The target is a lysozyme from Pseudomonadota, possibly just one domain of it: MQPTQAAIALVKASEGLHLTAYQDATGVYTIGFGHTDGVHPGMRIIEQQAEEFLAADLAMTGRAVSALVRVPLAQCQFDALTDFVFNLGQERLRKSTLLRLLNAGQLQAAAAQFKFWVLADGKPEPGLIKRRAAEAALFLVRPAGRTC

The starting design is a helical minibinder of 86 residues: MNEAEKSFAYSVLDPQLMREDYREQYGDPEGSKAERRAALEEFYEKYKAIADAMEKAFGLADDPEFRRRKAEILRQLLELIEELAQ

Folding the sequences together gives this model.
């Protein structure tokens, strides 16, 4: 399964676009929509390149989701989890109660776990709250009569 | 606030969901009384912080229904902590 435009939309709603490389708070060179691999000082890109980096990054992130989830996923669930892993990393999903409940087939209980992933430096962040809410909403979209 | 955001914010107010959340994150009832109390106190602080943040993020500080239900869910958690102190 591959990430769709729904996963791209979640990332773009929360991540800024940077066409010139900058260092984040930890000194990591970053460009585009949160892309870090191969980024050097002075690097410049255009928006099409940022989109290509994002698509490749989400494809890799989606493979991490597929490696961890042992139950069938609807496309919207996969896209929501792809944004979750893009933001928080696969190790956080691997260790999460969310993943354990999901792999036990408890979809509603798993969706309820998004609300616990809203802290930065031990404090709730409004941006993370909004991002988790959007992921949970996408995760809970019913496929009957609607496109995921 | 859209319906999905409202549902997300109100999920912290469901007593049954709250008890399931505790069990899934902290719950091994086989711990000592002191260990179970400490875990529930940690969950209380986390749960309160998240409920307060939901209130702020979605502009619910002036919503009397949200405030009432938040107070009730936190009261239920404190009651459970007190039961383990006895």

The site is a mostly helical patch near the target's C-terminus. It mixes nonpolar residues, including Phe116, Pro124 and Ile129, with the positively charged Arg100, Lys115 and Lys130, and the binder meets it with helices 1, 2 and 3. All structures and binding effects described here are computed, not measured, and may be mistaken. Each design is made from, and compared with, the best one so far, called the reference.

What happens when Glu24Pro is introduced into the binder's helix 2? The result is a large predicted loss. Glu24 forms a salt bridge and a backbone hydrogen bond with the target's Arg100 and rests against its Leu101, whereas proline only grazes Arg100. The binder's Asp21 also loses its salt bridge to the target's Lys115. Proline has no charge and tends to distort helices, and either property could contribute.

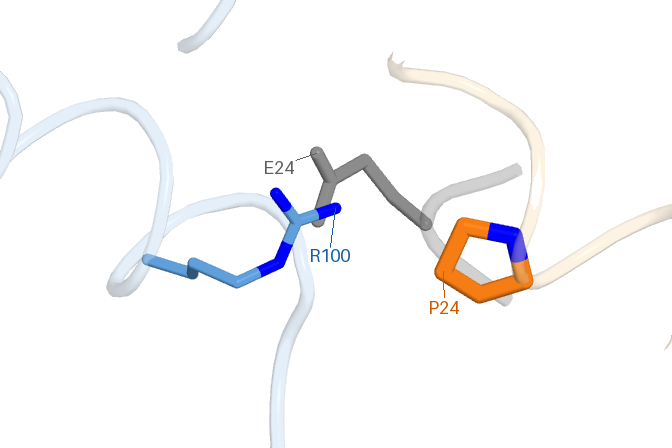
Glu24Pro beside the target's Arg100, with the old binder laid onto the new pose, the old side chain in gray, the new one in orange and target residues in blue. Each close-up shows one of several predicted models, with close polar atoms joined by dashes; the discussion ignores those that don't recur across predictions.

How does the design fare with Phe8Leu, in helix 1? This mutation is predicted to be strongly deleterious. The phenylalanine ring lies among the target's Phe114, Lys115, Arg132, Ala133 and Ala136. Leucine no longer reaches Phe114 or Ala136, and the salt bridge from the binder's Glu5 to the target's Lys130 disappears. The pocket seems to need a broad, flat ring, so being hydrophobic is not enough.

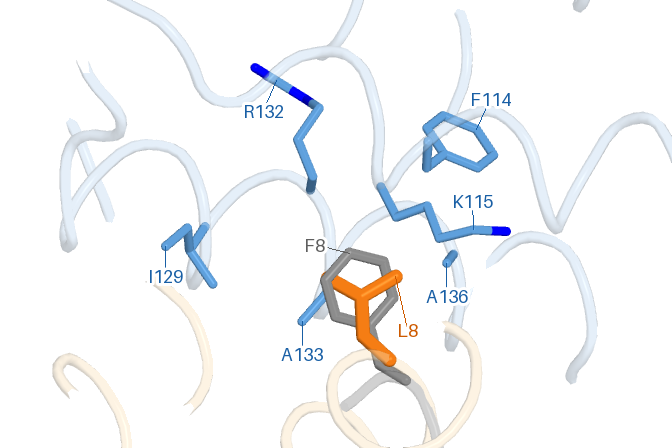
Phe8Leu among the target's Phe114, Lys115, Ile129, Arg132, Ala133 and Ala136.

What does Asp21Val do in helix 2? It brings a large predicted loss. Asp21 hydrogen-bonds to the target's Gln113, pairs with its Lys115 and touches its Phe116. Valine can supply neither polar interaction, which is a plausible cause. The modelled placement of this binder is too uncertain, however, to say what valine touches.

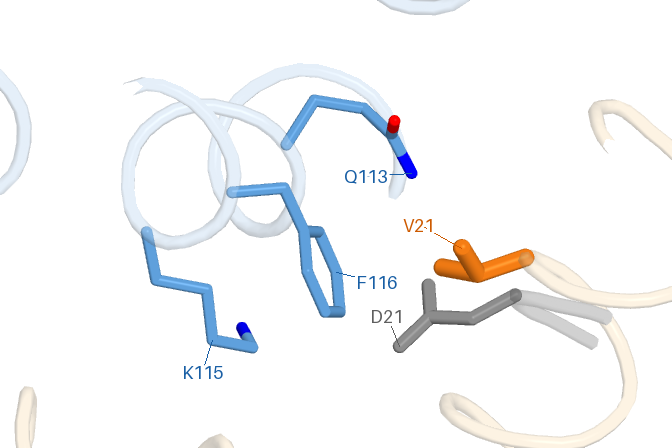
Asp21Val with the target's Gln113, Lys115 and Phe116.

What comes of Lys46Phe, in helix 3? The predicted loss is large. Both side chains touch the target's Phe116, but with the new ring present, the binder's Phe43 and Ile50 lose hold of that residue, and its Glu5 loses the salt bridge. A rigid ring may crowd a spot where a flexible lysine leaves room for its neighbors.

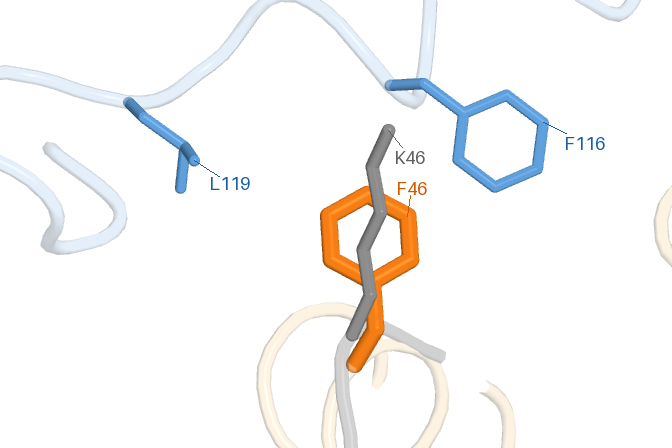
Lys46Phe near the target's Phe116 and Leu119.

How about Phe43Tyr, which adds a hydroxyl group in helix 3? It is predicted to be highly deleterious. Phe43 leans on the target's Phe116, while tyrosine makes no consistent contact with the target. Some contacts appear elsewhere, but the binder's Lys46 leaves Phe116 and its Asp21 loses the salt bridge to Lys115. The hydroxyl may fit poorly here and disturb the surrounding side chains.

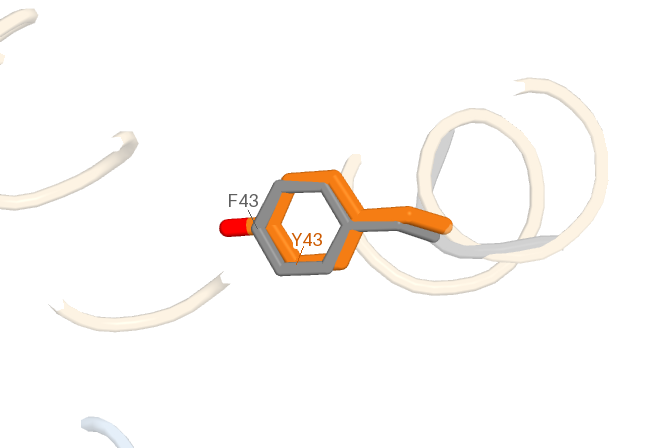
Phe43Tyr, with the old binder laid onto the new pose and no target residue near enough to be drawn.

What is the effect of Ala57Val, farther along helix 3? This is a predicted gain, and the design becomes the reference. Alanine touches only the target's Ile129, whereas valine also reaches Pro126 and Lys130, apparently filling spare room. The binder's Ala49 now meets the target's Pro124, and its Ile50 meets Val118. The gain comes even though the binder's Glu5 and Phe58 both let go of Lys130, so that salt bridge looks dispensable.

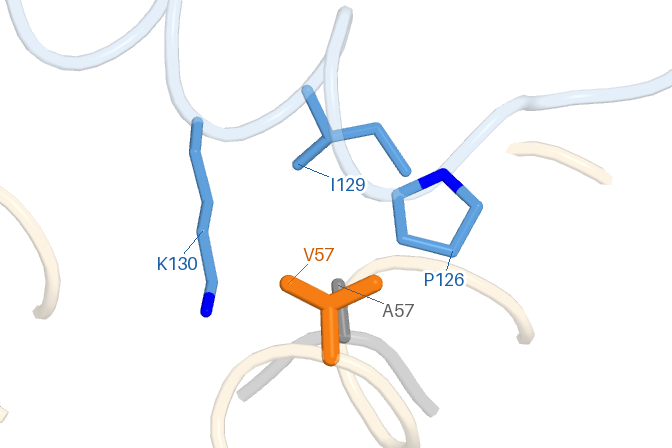
Ala57Val against the target's Pro126, Ile129 and Lys130.

With Val57 in place, what follows from pairing Leu17Met in helix 2 with Phe43Leu in helix 3? Together they are predicted to be deleterious. Leu17 has no stable target contact in this reference, and methionine merely brushes the target's Ala109 and Ala112. Leucine at binder position 43 loses contact with the target's Phe116, as tyrosine did. That makes it the likelier culprit, although this design cannot separate the two mutations.

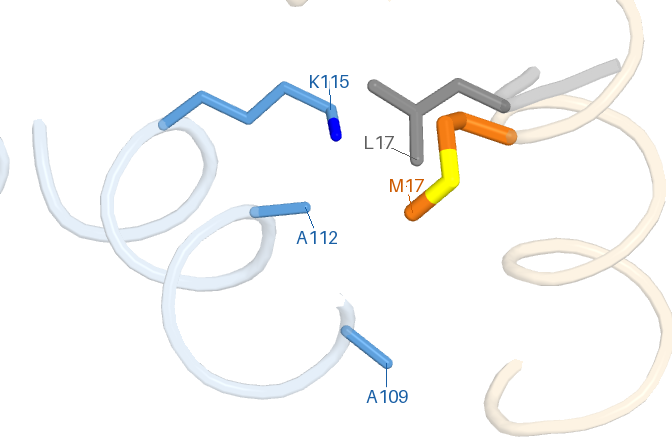
Leu17Met near the target's Ala109, Ala112 and Lys115.

What if helix 2 receives both Asp21Asn and Glu24Ile? A large predicted loss follows. Asparagine keeps the hydrogen bond to the target's Gln113 and the contact with its Phe116. Isoleucine keeps the backbone hydrogen bond to the target's Arg100 and lies against Thr97 and Leu101. The salt bridges to Lys115 and Arg100 are both gone, however, and the binder's Gln25 and Phe43 slip off Phe116. Neither mutation can be blamed alone, but along with the earlier valine and proline, the result suggests that negative charge matters here.

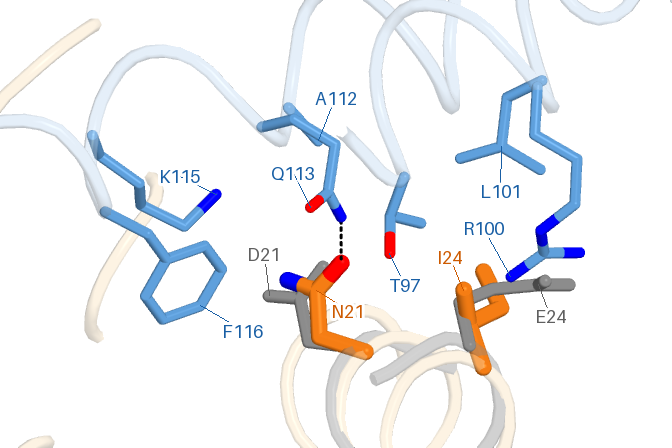
Asp21Asn and Glu24Ile facing the target's Thr97, Arg100, Leu101, Gln113, Lys115 and Phe116.

Where does Val12Met, in helix 1, lead? It is predicted to be beneficial, so Met12 joins Val57 in the reference. Both valine and methionine lie against the target's Lys115, and the only new contact is between the binder's Met54 and the target's Ile129. The contacts do not fully explain the gain. Methionine may fit the lysine's hydrocarbon stem more closely, and it generally suits a helix better than valine.

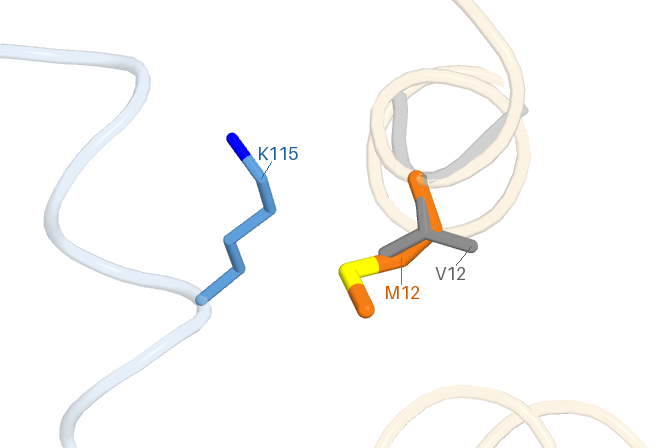
Val12Met beside the target's Lys115.

How does Ala53Asp play out in helix 3? The outcome is a large predicted loss. Either residue touches the target's Pro124, and no contacts change elsewhere, so the pattern of contacts offers no explanation. The cause may be chemical: a carboxylate pressed against a nonpolar proline ring gives up water without gaining a charged partner.

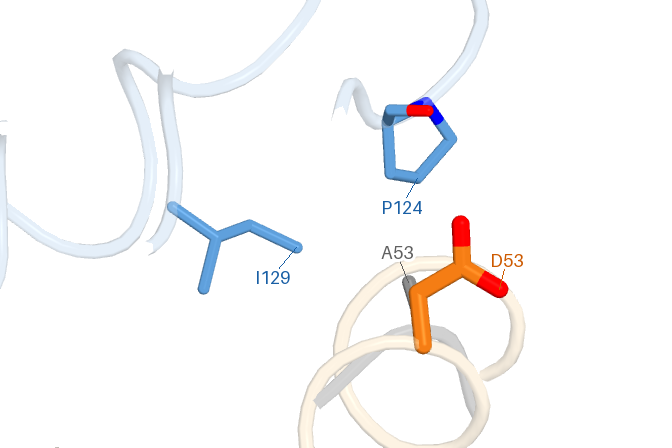
Ala53Asp near the target's Pro124 and Ile129.

What does Ser11Thr bring to helix 1? It is predicted to be neutral, and the reference stays as it is. Serine and threonine both just skim the target's Lys115, so the extra methyl group probably has little to act on. The binder's Leu17 regains a contact with the target's Ala112, to no evident benefit.

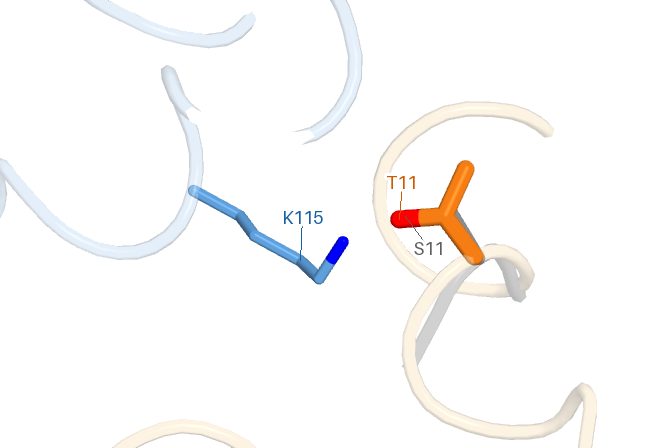
Ser11Thr near the target's Lys115.

And Ala49Ser, in helix 3? The prediction shows essentially no change, and alanine is retained. Serine touches the target's Pro124 just as alanine does. A small, uncharged hydroxyl seems tolerable here, perhaps because it can remain in contact with water.

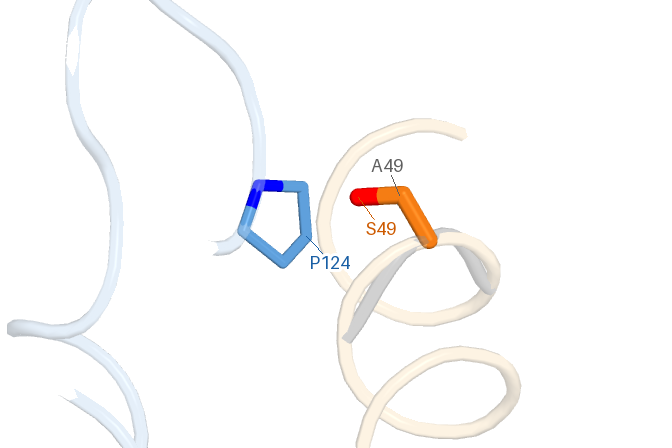
Ala49Ser next to the target's Pro124.

What results from combining Gln25Met in helix 2 with Pro64Glu in helix 4? The pair gives a predicted gain, and both mutations enter the reference. Gln25 touches only the target's Phe116, while methionine extends across Thr97, Gln113 and Phe116. Elsewhere, the binder's Leu17 meets the target's Ala112, and its Met54 leaves Ile129. Neither residue at binder position 64 stays in touch with the target. Methionine's wider coverage is an appealing explanation, but replacing proline could also steady helix 4, so the credit remains with the pair.

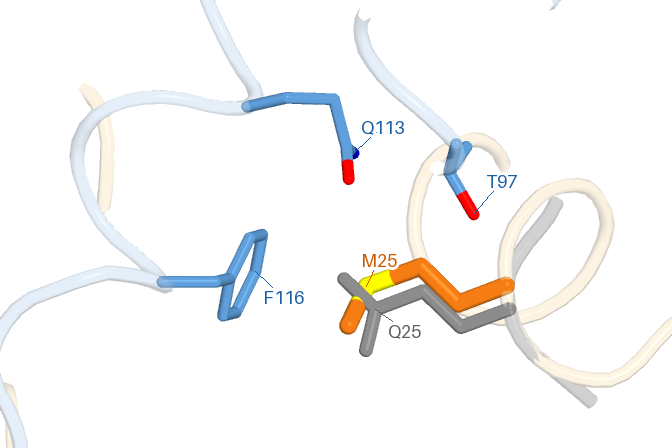
Gln25Met against the target's Thr97, Gln113 and Phe116.

How do Phe8Arg in helix 1 and Phe58Ile in helix 3 perform together? They are predicted to be strongly deleterious, and the binder shifts on the target. Arginine abandons the pocket that Phe8 fills, hydrogen-bonding to the backbone of the target's Ala137 and touching Leu140 and Val141. Isoleucine keeps Phe58's contact with the target's Ile129 and adds Ala133. The binder's Glu24 also loses its hydrogen bond to the target's Arg100. Given the result with Phe8Leu, removing that ring probably contributes, though the share due to Phe58Ile is unknown.

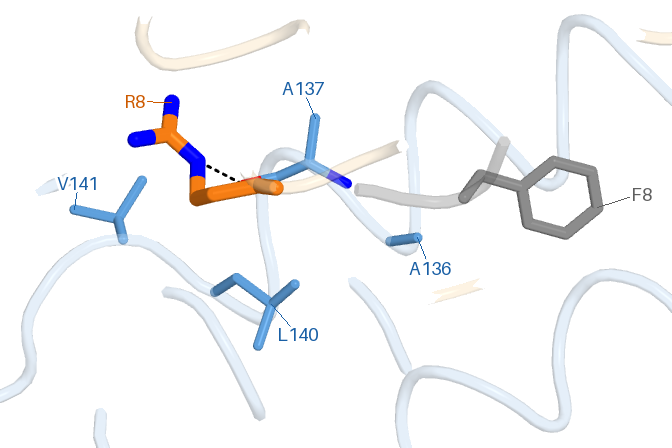
Phe8Arg near the target's Ala136, Ala137, Leu140 and Val141, with the old binder laid onto the new pose.

What happens with Ile50Leu, a swap of isomers in helix 3? It yields a predicted loss. Isoleucine spans the target's Phe116 and Val118, whereas leucine keeps Phe116 but trades Val118 for Lys115. The binder's Ala49 also parts from the target's Pro124. Since the two side chains are the same size, the position of the branch seems to determine the fit.

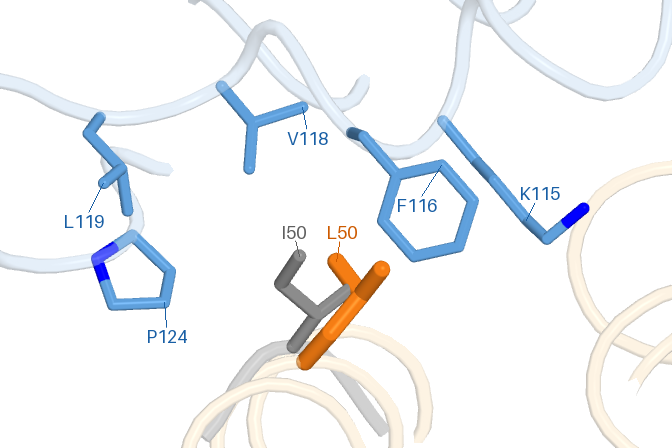
Ile50Leu among the target's Lys115, Phe116, Val118, Leu119 and Pro124.

How does Phe43Tyr behave alongside Ile50Glu, also in helix 3? This combination produces a large predicted loss. Tyrosine again finds no lasting hold on the target, and glutamate leaves the target's Phe116 to sit by the nonpolar Val118 and Leu119. The binder's Asp21 loses its salt bridge, and its Glu24 exchanges the hydrogen bond to the target's Arg100 for one to Thr97. A charge seems ill suited to position 50, but Phe43Tyr already caused a large predicted loss alone, so glutamate's own cost is unclear.

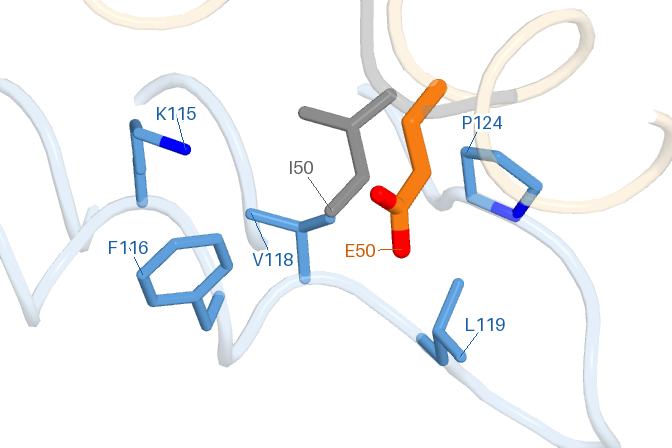
Ile50Glu among the target's Lys115, Phe116, Val118, Leu119 and Pro124.

The best design overall carries Val12Met, Gln25Met, Ala57Val and Pro64Glu. It shows a large predicted gain over the starting design, and its interface is modelled with confidence.

Its sequence is: MNEAEKSFAYSMLDPQLMREDYREMYGDPEGSKAERRAALEEFYEKYKAIADAMEKVFGLADDEEFRRRKAEILRQLLELIEELAQ

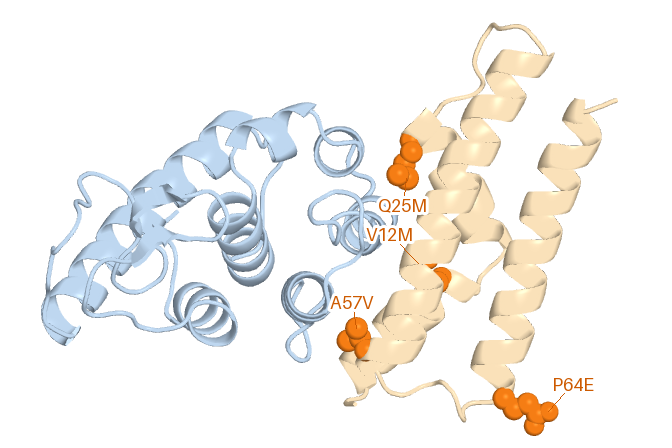
The whole final complex, with the target in pale blue, the binder in pale orange and the side chains that differ from the start as orange spheres.

What, then, does this target want from a binder? The predictions favor a phenylalanine at binder position 8 to fill the pocket between the target's Phe114 and Ala136, and acidic residues at binder positions 21 and 24 to pair with its Lys115 and Arg100. Around the target's Phe116, they favor the binder's Phe43, Ile50 and flexible Lys46, along with Met25, which was tested only with Glu64. They also favor methionine at binder position 12 against the target's Lys115, alanine at 53 against Pro124, and valine at 57 against Pro126, Ile129 and Lys130. Binder positions 11 and 49 tolerate the small substitutions tried.

The predictions argue against removing the helix 2 acids, replacing the rings of the binder's Phe8 or Phe43, adding a ring at position 46, or placing a charge against the target's Pro124. Even conservative swaps call for caution, since Phe43Tyr and Ile50Leu each bring a predicted loss.